Researcher: What surface does this antibody Fv cover on its target, a winged helix-turn-helix transcriptional regulator from Streptomyces?

The target sequence: MIGRRWTGSVVQAAGQGARRFSEYRAMIEGISDRLLSQRLKELEAAGLIDRAVVPSTPVQILYQLTPDGQALVDALLPLAQWSQRRSGYRGGSRLPAA

The starting Fv: VH: QVQLQESGPGLVKPSETLSLTCTVSGFPLSIFQVHWVRQAPGKGLEWLGVINKFLPPEYNTPFTSRLTISVDTSKNQFSLKLSSVTAADTAVYYCARGISFFSDHWGQGTLVTVSS VL: EIVLTQSPDFQSVTPKEKVTITCRASQSANAFLHWYQQKPDQSPKLLIKHANELASGIPSRFSGSGSGTDFTLTINSLEAEDAATYYCQQDFHLPWTFGQGTKLEIK

Computed backbone of the complex, before any changes:
């Protein structure tokens, strides 16, 4: 599940405060609506994201981390920070040997 | 180590704009978000809004017309501007880090007094 | 908006006793209810996240329970250092909201 394309990005977006579908879409450029919807359903089925209906006008649908989803974000934090360092190092140079 | 530090003038005149800066270090802005919370003397905590690097800020409903929150990622700085202040805006203002929707690290806070 | 109402507003308590503070949400907050402790002239400190998960470094005498609309913070054996104001906070729906606070004093 987590190794699937875009799943890590959806989890990261949720960890950064994305809740509405449009927020996930805005934070994850290049993802199709169909694929985003599919990843959110998979994460909901895994108990990592809750889908909640907010009674308002118009009705709002929110996708936010469960406690288990937050634990996953915390567990992925070192990897996300490592990936951030590699992306920020890009400018046509190779990454240094570890 | 995670650090957040609020700064700005301690005194603001009524009808003017309150302007604060939160300088952060020890965490990547691409992963974490920053919240602004205030506390009037002797009163409870009041959430003002949140911002991250990727999305427009979200504001608490009473503040949508007066509050602007922004980020300058090159300086690791978040800014808060609250226009048309009154004595009711006298408070300690906090910035706080969130990885999700709760705040695990808080700045020390800065008192802003609105007085003529 | 989810309004959080804490009870009591104030409580004077004896050391070593069990203290219970409640937080009632105007609509379901699911499990997205957090507890903070604030001592005078200090920033808030996270105690409990997601209703019942103890935050890092918090003594085990603190515990949380509840879901939906009714939540409880419990201090099983009160210590003098626990004199503070306690706030519940929900992040199920924006805007974030805090309860009005519960001040605990030592008799």
């Amino acid at each position: 599940m987590i190794g699937r394309r875009w799943t890590g990005s959806v989890v990261q977006a949720a960890g950064q405060g994305a809740r509405r579908f449009s927020e996930y879409r805005a934070m994850i450029e290049g993802i199709s609506d169909r694929l985003l919807s599919q990843r959110l359903k998979e994460l909901e089925a895994a108990g990592l994201i809750d889908r909640a209906v907010v009674p308002s006008t118009p009705v709002q649908i929110l996708y936010q981390l469960t406690p288990d989803g937050q634990a996953l974000v915390d567990a992925l934090l070192p990897l996300a920070q490592w990936s951030q360092r590699r992306s920020g190092y890009r400018g046509g140079s190779r990454l240094p040997a570890a | 180590q995670v650090q957040l530090q609020e700064s700005g003038p301690g005194l603001v005149k009524p009808s003017e704009t309150l302007s604060l800066t939160c300088t952060v270090s020890g965490f990547p802005l691409s992963i974490f978000q920053v919240h602004w919370v205030r506390q009037a003397p002797g009163k409870g905590l009041e959430w003002l809004g949140v911002i991250n690097k990727f999305l427009p800020p979200e504001y608490n409903t009473p503040f949508t017309s007066r509050l602007t929150i922004s980020v300058d990622t090159s300086k690791n700085q978040f800014s808060l501007k609250l226009s048309s202040v009154t004595a009711a805006d006298t408070a300690v203002y906090y910035c706080a880090r969130g990885i999700s929707f709760f705040s695990d690290h808080w700045g020390q806070g800065t008192l802003v007094t609105v007085s003529s | 908006e989810i309004v959080l109402t804490q009870s009591p507003d104030f409580q004077s308590v004896t050391p070593k006793e069990k203290v219970t503070i409640t937080c009632r949400a105007s609509q379901s907050a699911n499990a997205f209810l957090h507890w903070y402790q604030q001592k005078p002239d200090q920033s808030p400190k996270l105690l409990i996240k997601h209703a019942n998960e103890l935050a890092s470094g918090i003594p085990s005498r603190f515990s949380g329970s509840g879901s939906g609309t009714d939540f409880t913070l419990t201090i099983n054996s009160l210590e003098a250092e626990d004199a503070a104001t306690y706030y519940c906070q929900q992040d199920f729906h924006l805007p974030w909201t805090f309860g009005q606070g519960t001040k605990l004093e030592i008799k």

Modeller: It covers glutamine-rich helices with hydrophobic patches, a loop and neighbouring strands. All structures and binding outcomes here are computed, not measured. Antibody residues are marked heavy or light and numbered sequentially along each chain; the rest are the target's.

Researcher: Is heavy p.Ile31Leu/light p.Asp91Thr an upgrade?

Modeller: Yes, a predicted upgrade, and it becomes the parent sequence. In CDR-H1, heavy Leu31 keeps isoleucine's contacts with Ala80 and Gln81 and adds Leu77 and Gln84, so its shape may suit this helix better. Light 91 only gives up a marginal contact with Gln64, though removing its charge could also matter.

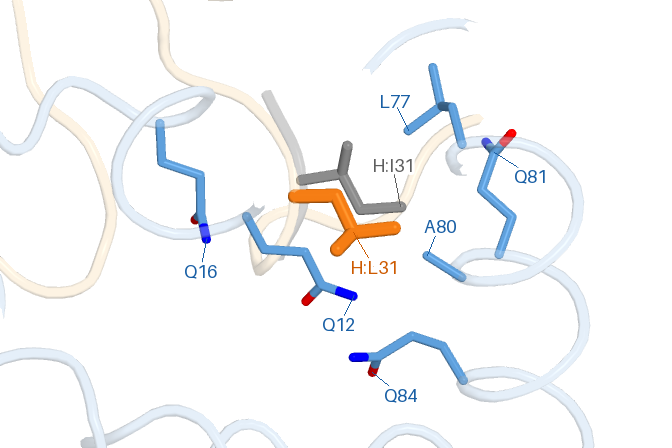
Heavy p.Ile31Leu, with the old side chain gray, the new orange, and target residues including Leu77, Ala80 and Gln84 blue. In every panel, a dashed line is a polar contact in that particular model; the text goes by what most predictions agree on, which may be fewer bonds.

Researcher: Is heavy p.Pro28Ser/light p.Phe32Tyr a gain-of-affinity pair?

Modeller: Yes, predicted affinity improves, and both carry forward. Heavy 28 trades packing against Gln81 for a hydrogen bond to Gln84. In CDR-L1, light Tyr32 still rests on Leu65 and now bonds to its backbone. Both new hydroxyls apparently find polar partners.

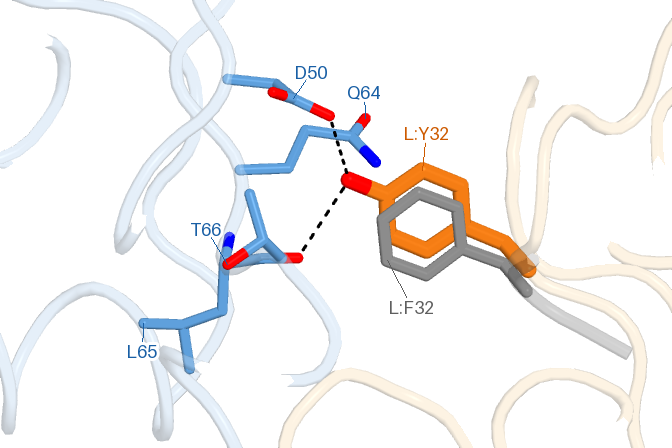
Light p.Phe32Tyr beside target Asp50, Gln64 and Leu65.

Researcher: Would heavy p.Ser28Asn/p.Asn52Asp bind better or worse than the parent sequence?

Modeller: Far worse, by prediction. In the parent, heavy Ser28 bonds to Gln84 and heavy Asn52, in CDR-H2, to the Gln16 backbone. Aspartate lacks asparagine's hydrogen-bond donor, but the variant cannot be placed reliably, so the cause is uncertain.

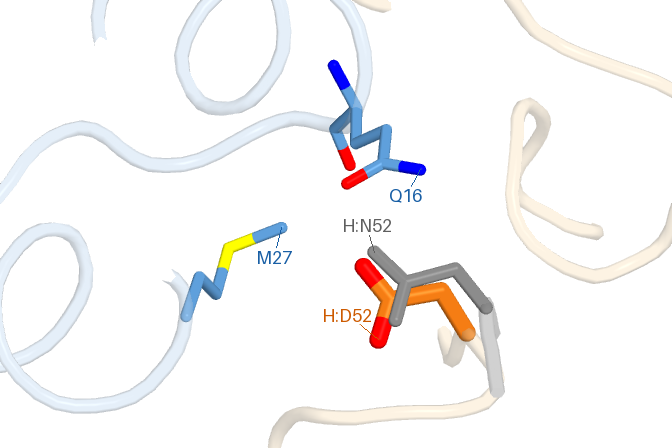
Heavy p.Asn52Asp with target Gln16 and Met27.

Researcher: Is heavy p.Leu31Ser with light p.Tyr32Val/p.His50Lys/p.Phe92Thr an upgrade?

Modeller: No, a large predicted downgrade, with no dependable binding arrangement. It replaces heavy Leu31 against the helix, light Tyr32 at Leu65, light His50 against Pro67 and Gln70, and light Phe92 near Gln64. No single substitution can be blamed.

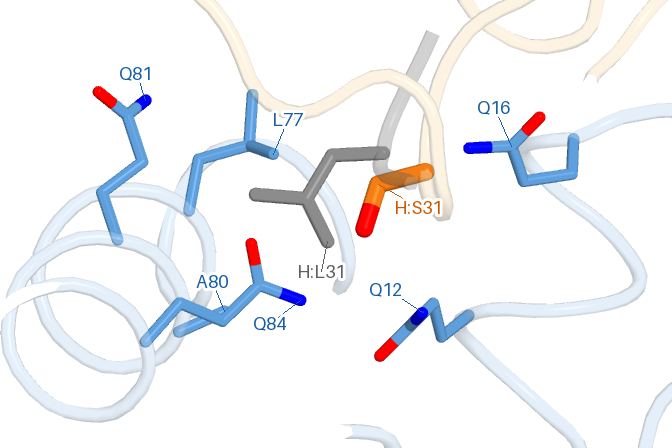
Heavy p.Leu31Ser, overlaid on the parent's pose, with target Leu77, Ala80 and Gln81.

Researcher: Does heavy p.Asn52Arg/p.Ser100Gly with light p.Asn30Arg/p.Leu94Tyr gain affinity?

Modeller: Yes, computed affinity improves, and all four join the parent sequence. Heavy Arg52 bonds to the backbone of Gly17 instead of Gln16 and forms a salt bridge with Glu23. Light Arg30 forms another with Asp50, which asparagine only grazed. Heavy Gly100, in CDR-H3, loses serine's bond to Gln70 but keeps the backbone bond to Gly15, while light 94 stays against Arg19. Pairing with the two acids plausibly helps.

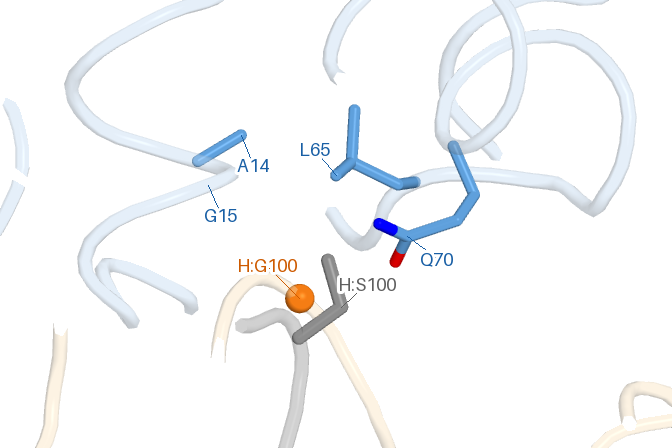
Heavy p.Ser100Gly with target Gly15, Leu65 and Gln70.

Researcher: Would heavy p.Gln33Asn/light p.Phe92His bind better or worse?

Modeller: Worse than the parent, as modelled. The shorter heavy Asn33 bonds to the Gln16 backbone instead of Gly15's and stops packing against Gln16. In CDR-L3, light His92 bonds to Arg19 and Gln64 but loses phenylalanine's contact with Ala52. Heavy Ile99 also leaves Gln70 and Val73. These losses seem to outweigh contacts gained elsewhere.

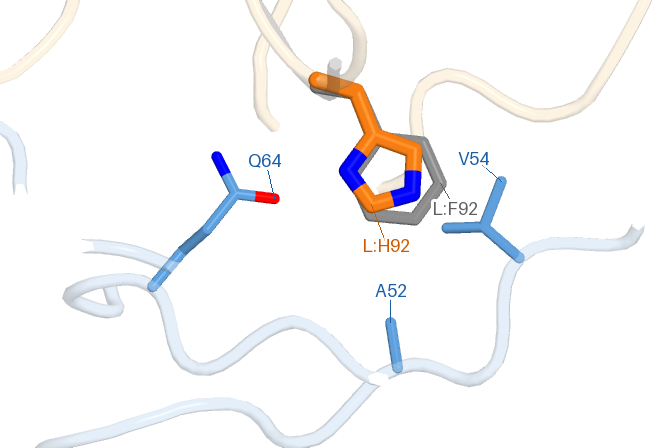
Light p.Phe92His with target Ala52, Val54 and Gln64.

Researcher: Is light p.His50Tyr/p.Thr91Tyr an upgrade?

Modeller: No, more of a predicted sidegrade, so the parent stays. Either ring at light 50, in CDR-L2, lies against Pro67 and Gln70, and light 91 remains peripheral despite its added bulk.

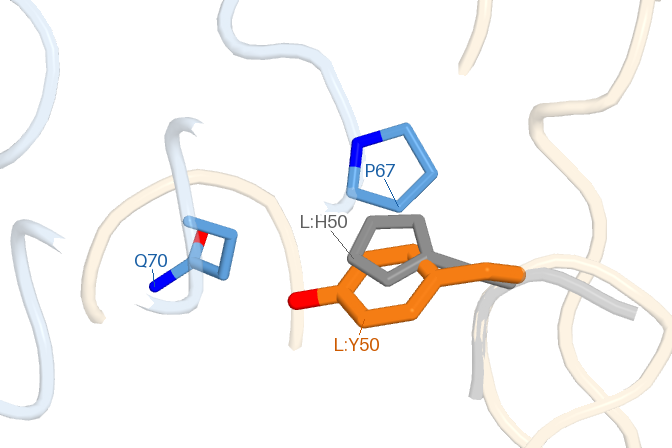
Light p.His50Tyr with target Pro67 and Gln70.

Researcher: Does heavy p.Leu55Asn/p.Ile99Thr raise affinity?

Modeller: No, it sharply reduces predicted affinity. Heavy Ile99 sits against Gly15, Val73 and Leu77, with a backbone bond to Gln70, whereas threonine hardly reaches the target. Heavy Asn55 retains leucine's contacts with Glu23 and Met27. Both substitutions put polar groups by hydrophobic surface, and either could be costly.

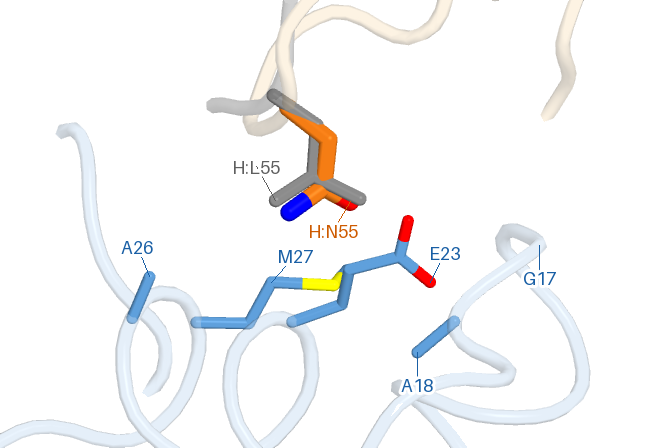
Heavy p.Leu55Asn with target Glu23, Ala26 and Met27.

Researcher: Would heavy p.Ile99Val/light p.Arg30Lys bind better or worse?

Modeller: Neither; predicted binding is about the same, and the pair is not kept. Light Lys30 preserves the Asp50 salt bridge. Heavy Val99 loses isoleucine's packing, and heavy Gly100 its Gly15 bond, so the contacts don't explain this tolerance.

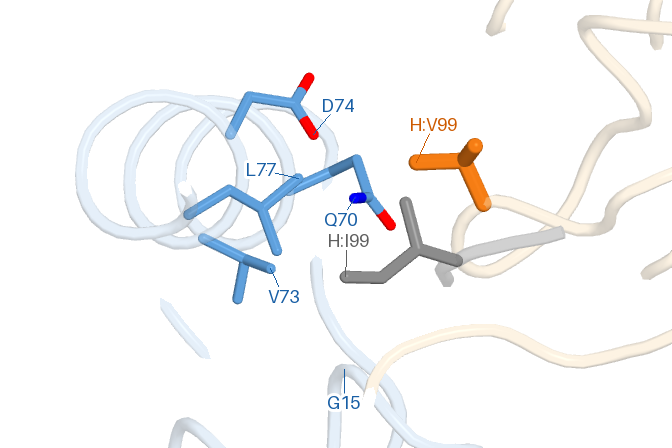
Heavy p.Ile99Val with target Gln70, Val73 and Leu77.

Researcher: Is heavy p.Leu31Phe/p.Arg52Lys with light p.Tyr32Asn/p.Phe92Ile an upgrade?

Modeller: No, a steep computed downgrade. It changes the residues holding the helix around Ala80, the Glu23 salt bridge, the Leu65 backbone and Ala52 all at once. Without a trustworthy structure, which change matters is unclear.

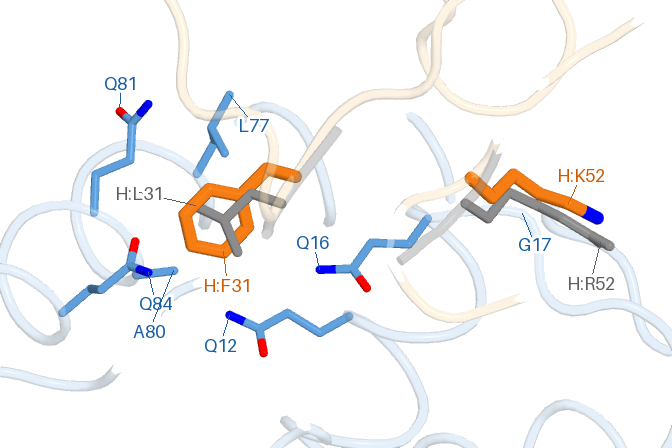
Heavy p.Leu31Phe/p.Arg52Lys with target Gln16, Gly17, Ala80 and Gln81.

Researcher: Is heavy p.Phe102Ile/light p.His93Ile a gain-of-affinity pair?

Modeller: Yes, expected affinity improves, and both are kept. Heavy 102, in CDR-H3, meets Gln70 either way. Light 93 exchanges packing against Val54 for glancing contacts with Arg19, Val54 and Leu62. That offers no clear reason for the gain.

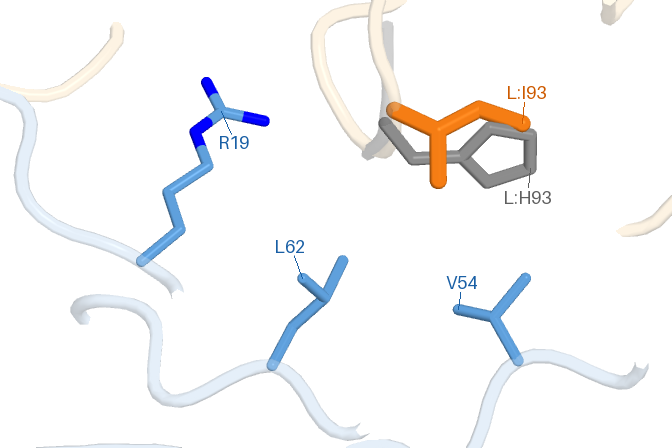
Light p.His93Ile with target Arg19, Val54 and Leu62.

Researcher: Would heavy p.Leu31Ser/p.Arg52Leu bind better or worse?

Modeller: Worse than the parent sequence, in the prediction. Heavy Ser31 gives up leucine's packing against Gln12, Ala80, Gln81 and Gln84. Heavy Leu52 still touches Gly17, but its hydrocarbon side chain can neither bond to that backbone nor pair with Glu23. Both losses may contribute.

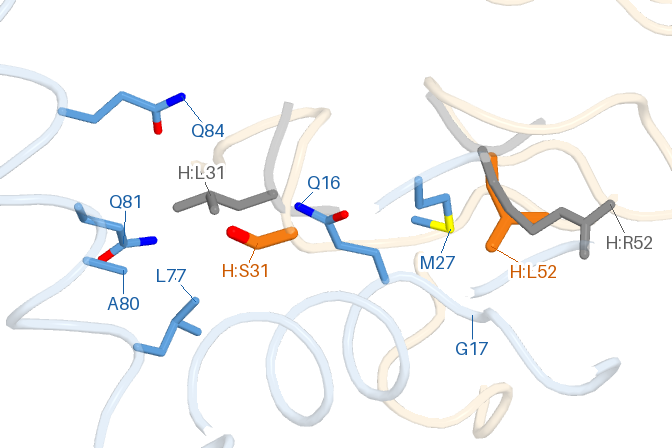
Heavy p.Leu31Ser/p.Arg52Leu with target Gly17, Leu77 and Gln84.

Researcher: Is heavy p.Leu55Phe/p.Phe101Ile with light p.Phe92His/p.Tyr94Thr an upgrade?

Modeller: No, a large modelled downgrade. Heavy 55 keeps its partners, but heavy 101 loses packing against Gln64 and Leu65, light 92 leaves Ala52, and light 94 now only brushes Arg19. Heavy Glu58 also loses its Arg20 salt bridge. Reduced aromatic coverage of the strands and loop is one likely cause.

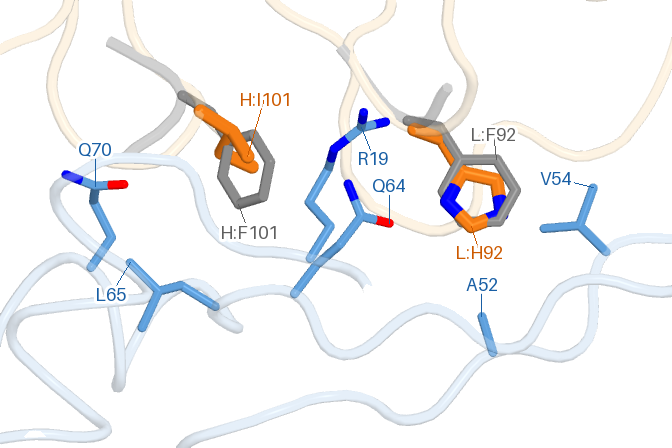
Light p.Phe92His/heavy p.Phe101Ile with target Ala52, Gln64 and Leu65.

Researcher: Does heavy p.Gln33Ser/p.Ile102His gain affinity?

Modeller: No, it reduces predicted affinity. Heavy Ser33 appears too short to keep glutamine's bond to the Gly15 backbone or its packing against Gln16. Heavy His102 still meets Gln70, though it may share responsibility.

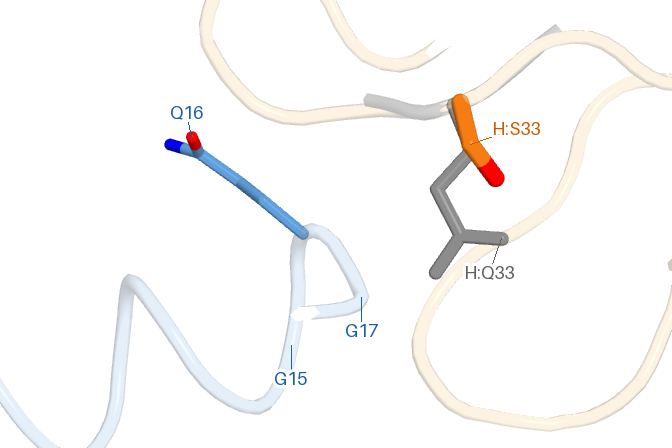
Heavy p.Gln33Ser with target Gly15, Gln16 and Gly17.

Researcher: Would heavy p.Phe32Tyr/light p.Trp96Phe bind better or worse?

Modeller: Better than the parent, by prediction, and both carry forward. Heavy Tyr32 keeps Leu77 but drops Gln81, and light Phe96 skims Arg19 where tryptophan had no consistent contact. Meanwhile heavy Leu31 regains Leu77, heavy Arg52 adds Gln16, and heavy Phe101 shifts from Gln64 and Leu65 to Gly17, so the benefit may be indirect.

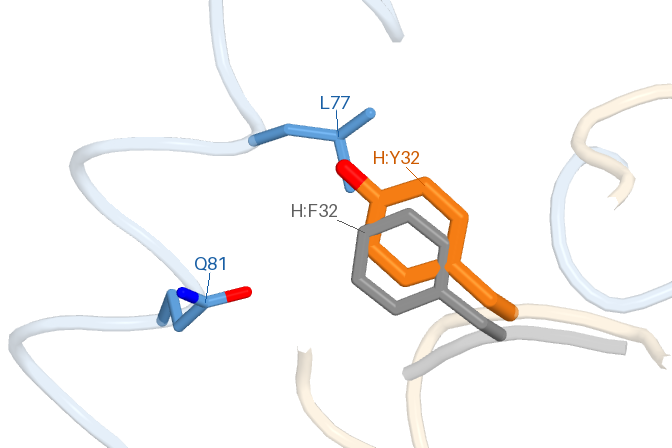
Heavy p.Phe32Tyr with target Leu77 and Gln81.

Researcher: Which design is best overall?

Modeller: That last variant, which has a confidently modelled interface and is predicted to bind far better than the start.

Its sequence: VH: QVQLQESGPGLVKPSETLSLTCTVSGFSLSLYQVHWVRQAPGKGLEWLGVIRKFLPPEYNTPFTSRLTISVDTSKNQFSLKLSSVTAADTAVYYCARGIGFISDHWGQGTLVTVSS VL: EIVLTQSPDFQSVTPKEKVTITCRASQSARAYLHWYQQKPDQSPKLLIKHANELASGIPSRFSGSGSGTDFTLTINSLEAEDAATYYCQQTFIYPFTFGQGTKLEIK

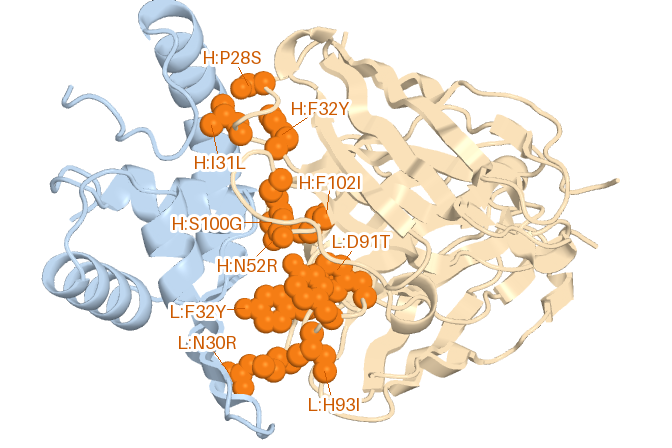
The final complex, target pale blue and binder pale orange, with side chains that differ from the start as orange spheres.

Researcher: What does this target want from a binder?

Modeller: Substitutions come in groups here, so individual preferences are inferred. The predictions favor aliphatic heavy Leu31 and Ile99 along the Val73 to Gln84 helix, with valine tolerated at the latter, and heavy Leu55 on Met27. They favor hydrogen bonds from heavy Ser28 to Gln84, from the long heavy Gln33 and Arg52 to the backbone of Gly15 through Gly17, and from light Tyr32 to Leu65. Light 30 suits a positive charge facing Asp50, whereas heavy Arg52's bridge to Glu23 is absent from the final model. Large aromatics at heavy 101, light 92 and light 94 cover the loop and strands.

The predictions disfavor variants that shorten heavy 33, put small polar residues at heavy 31, 55 or 99, or replace heavy Arg52, light Tyr32 or light Phe92.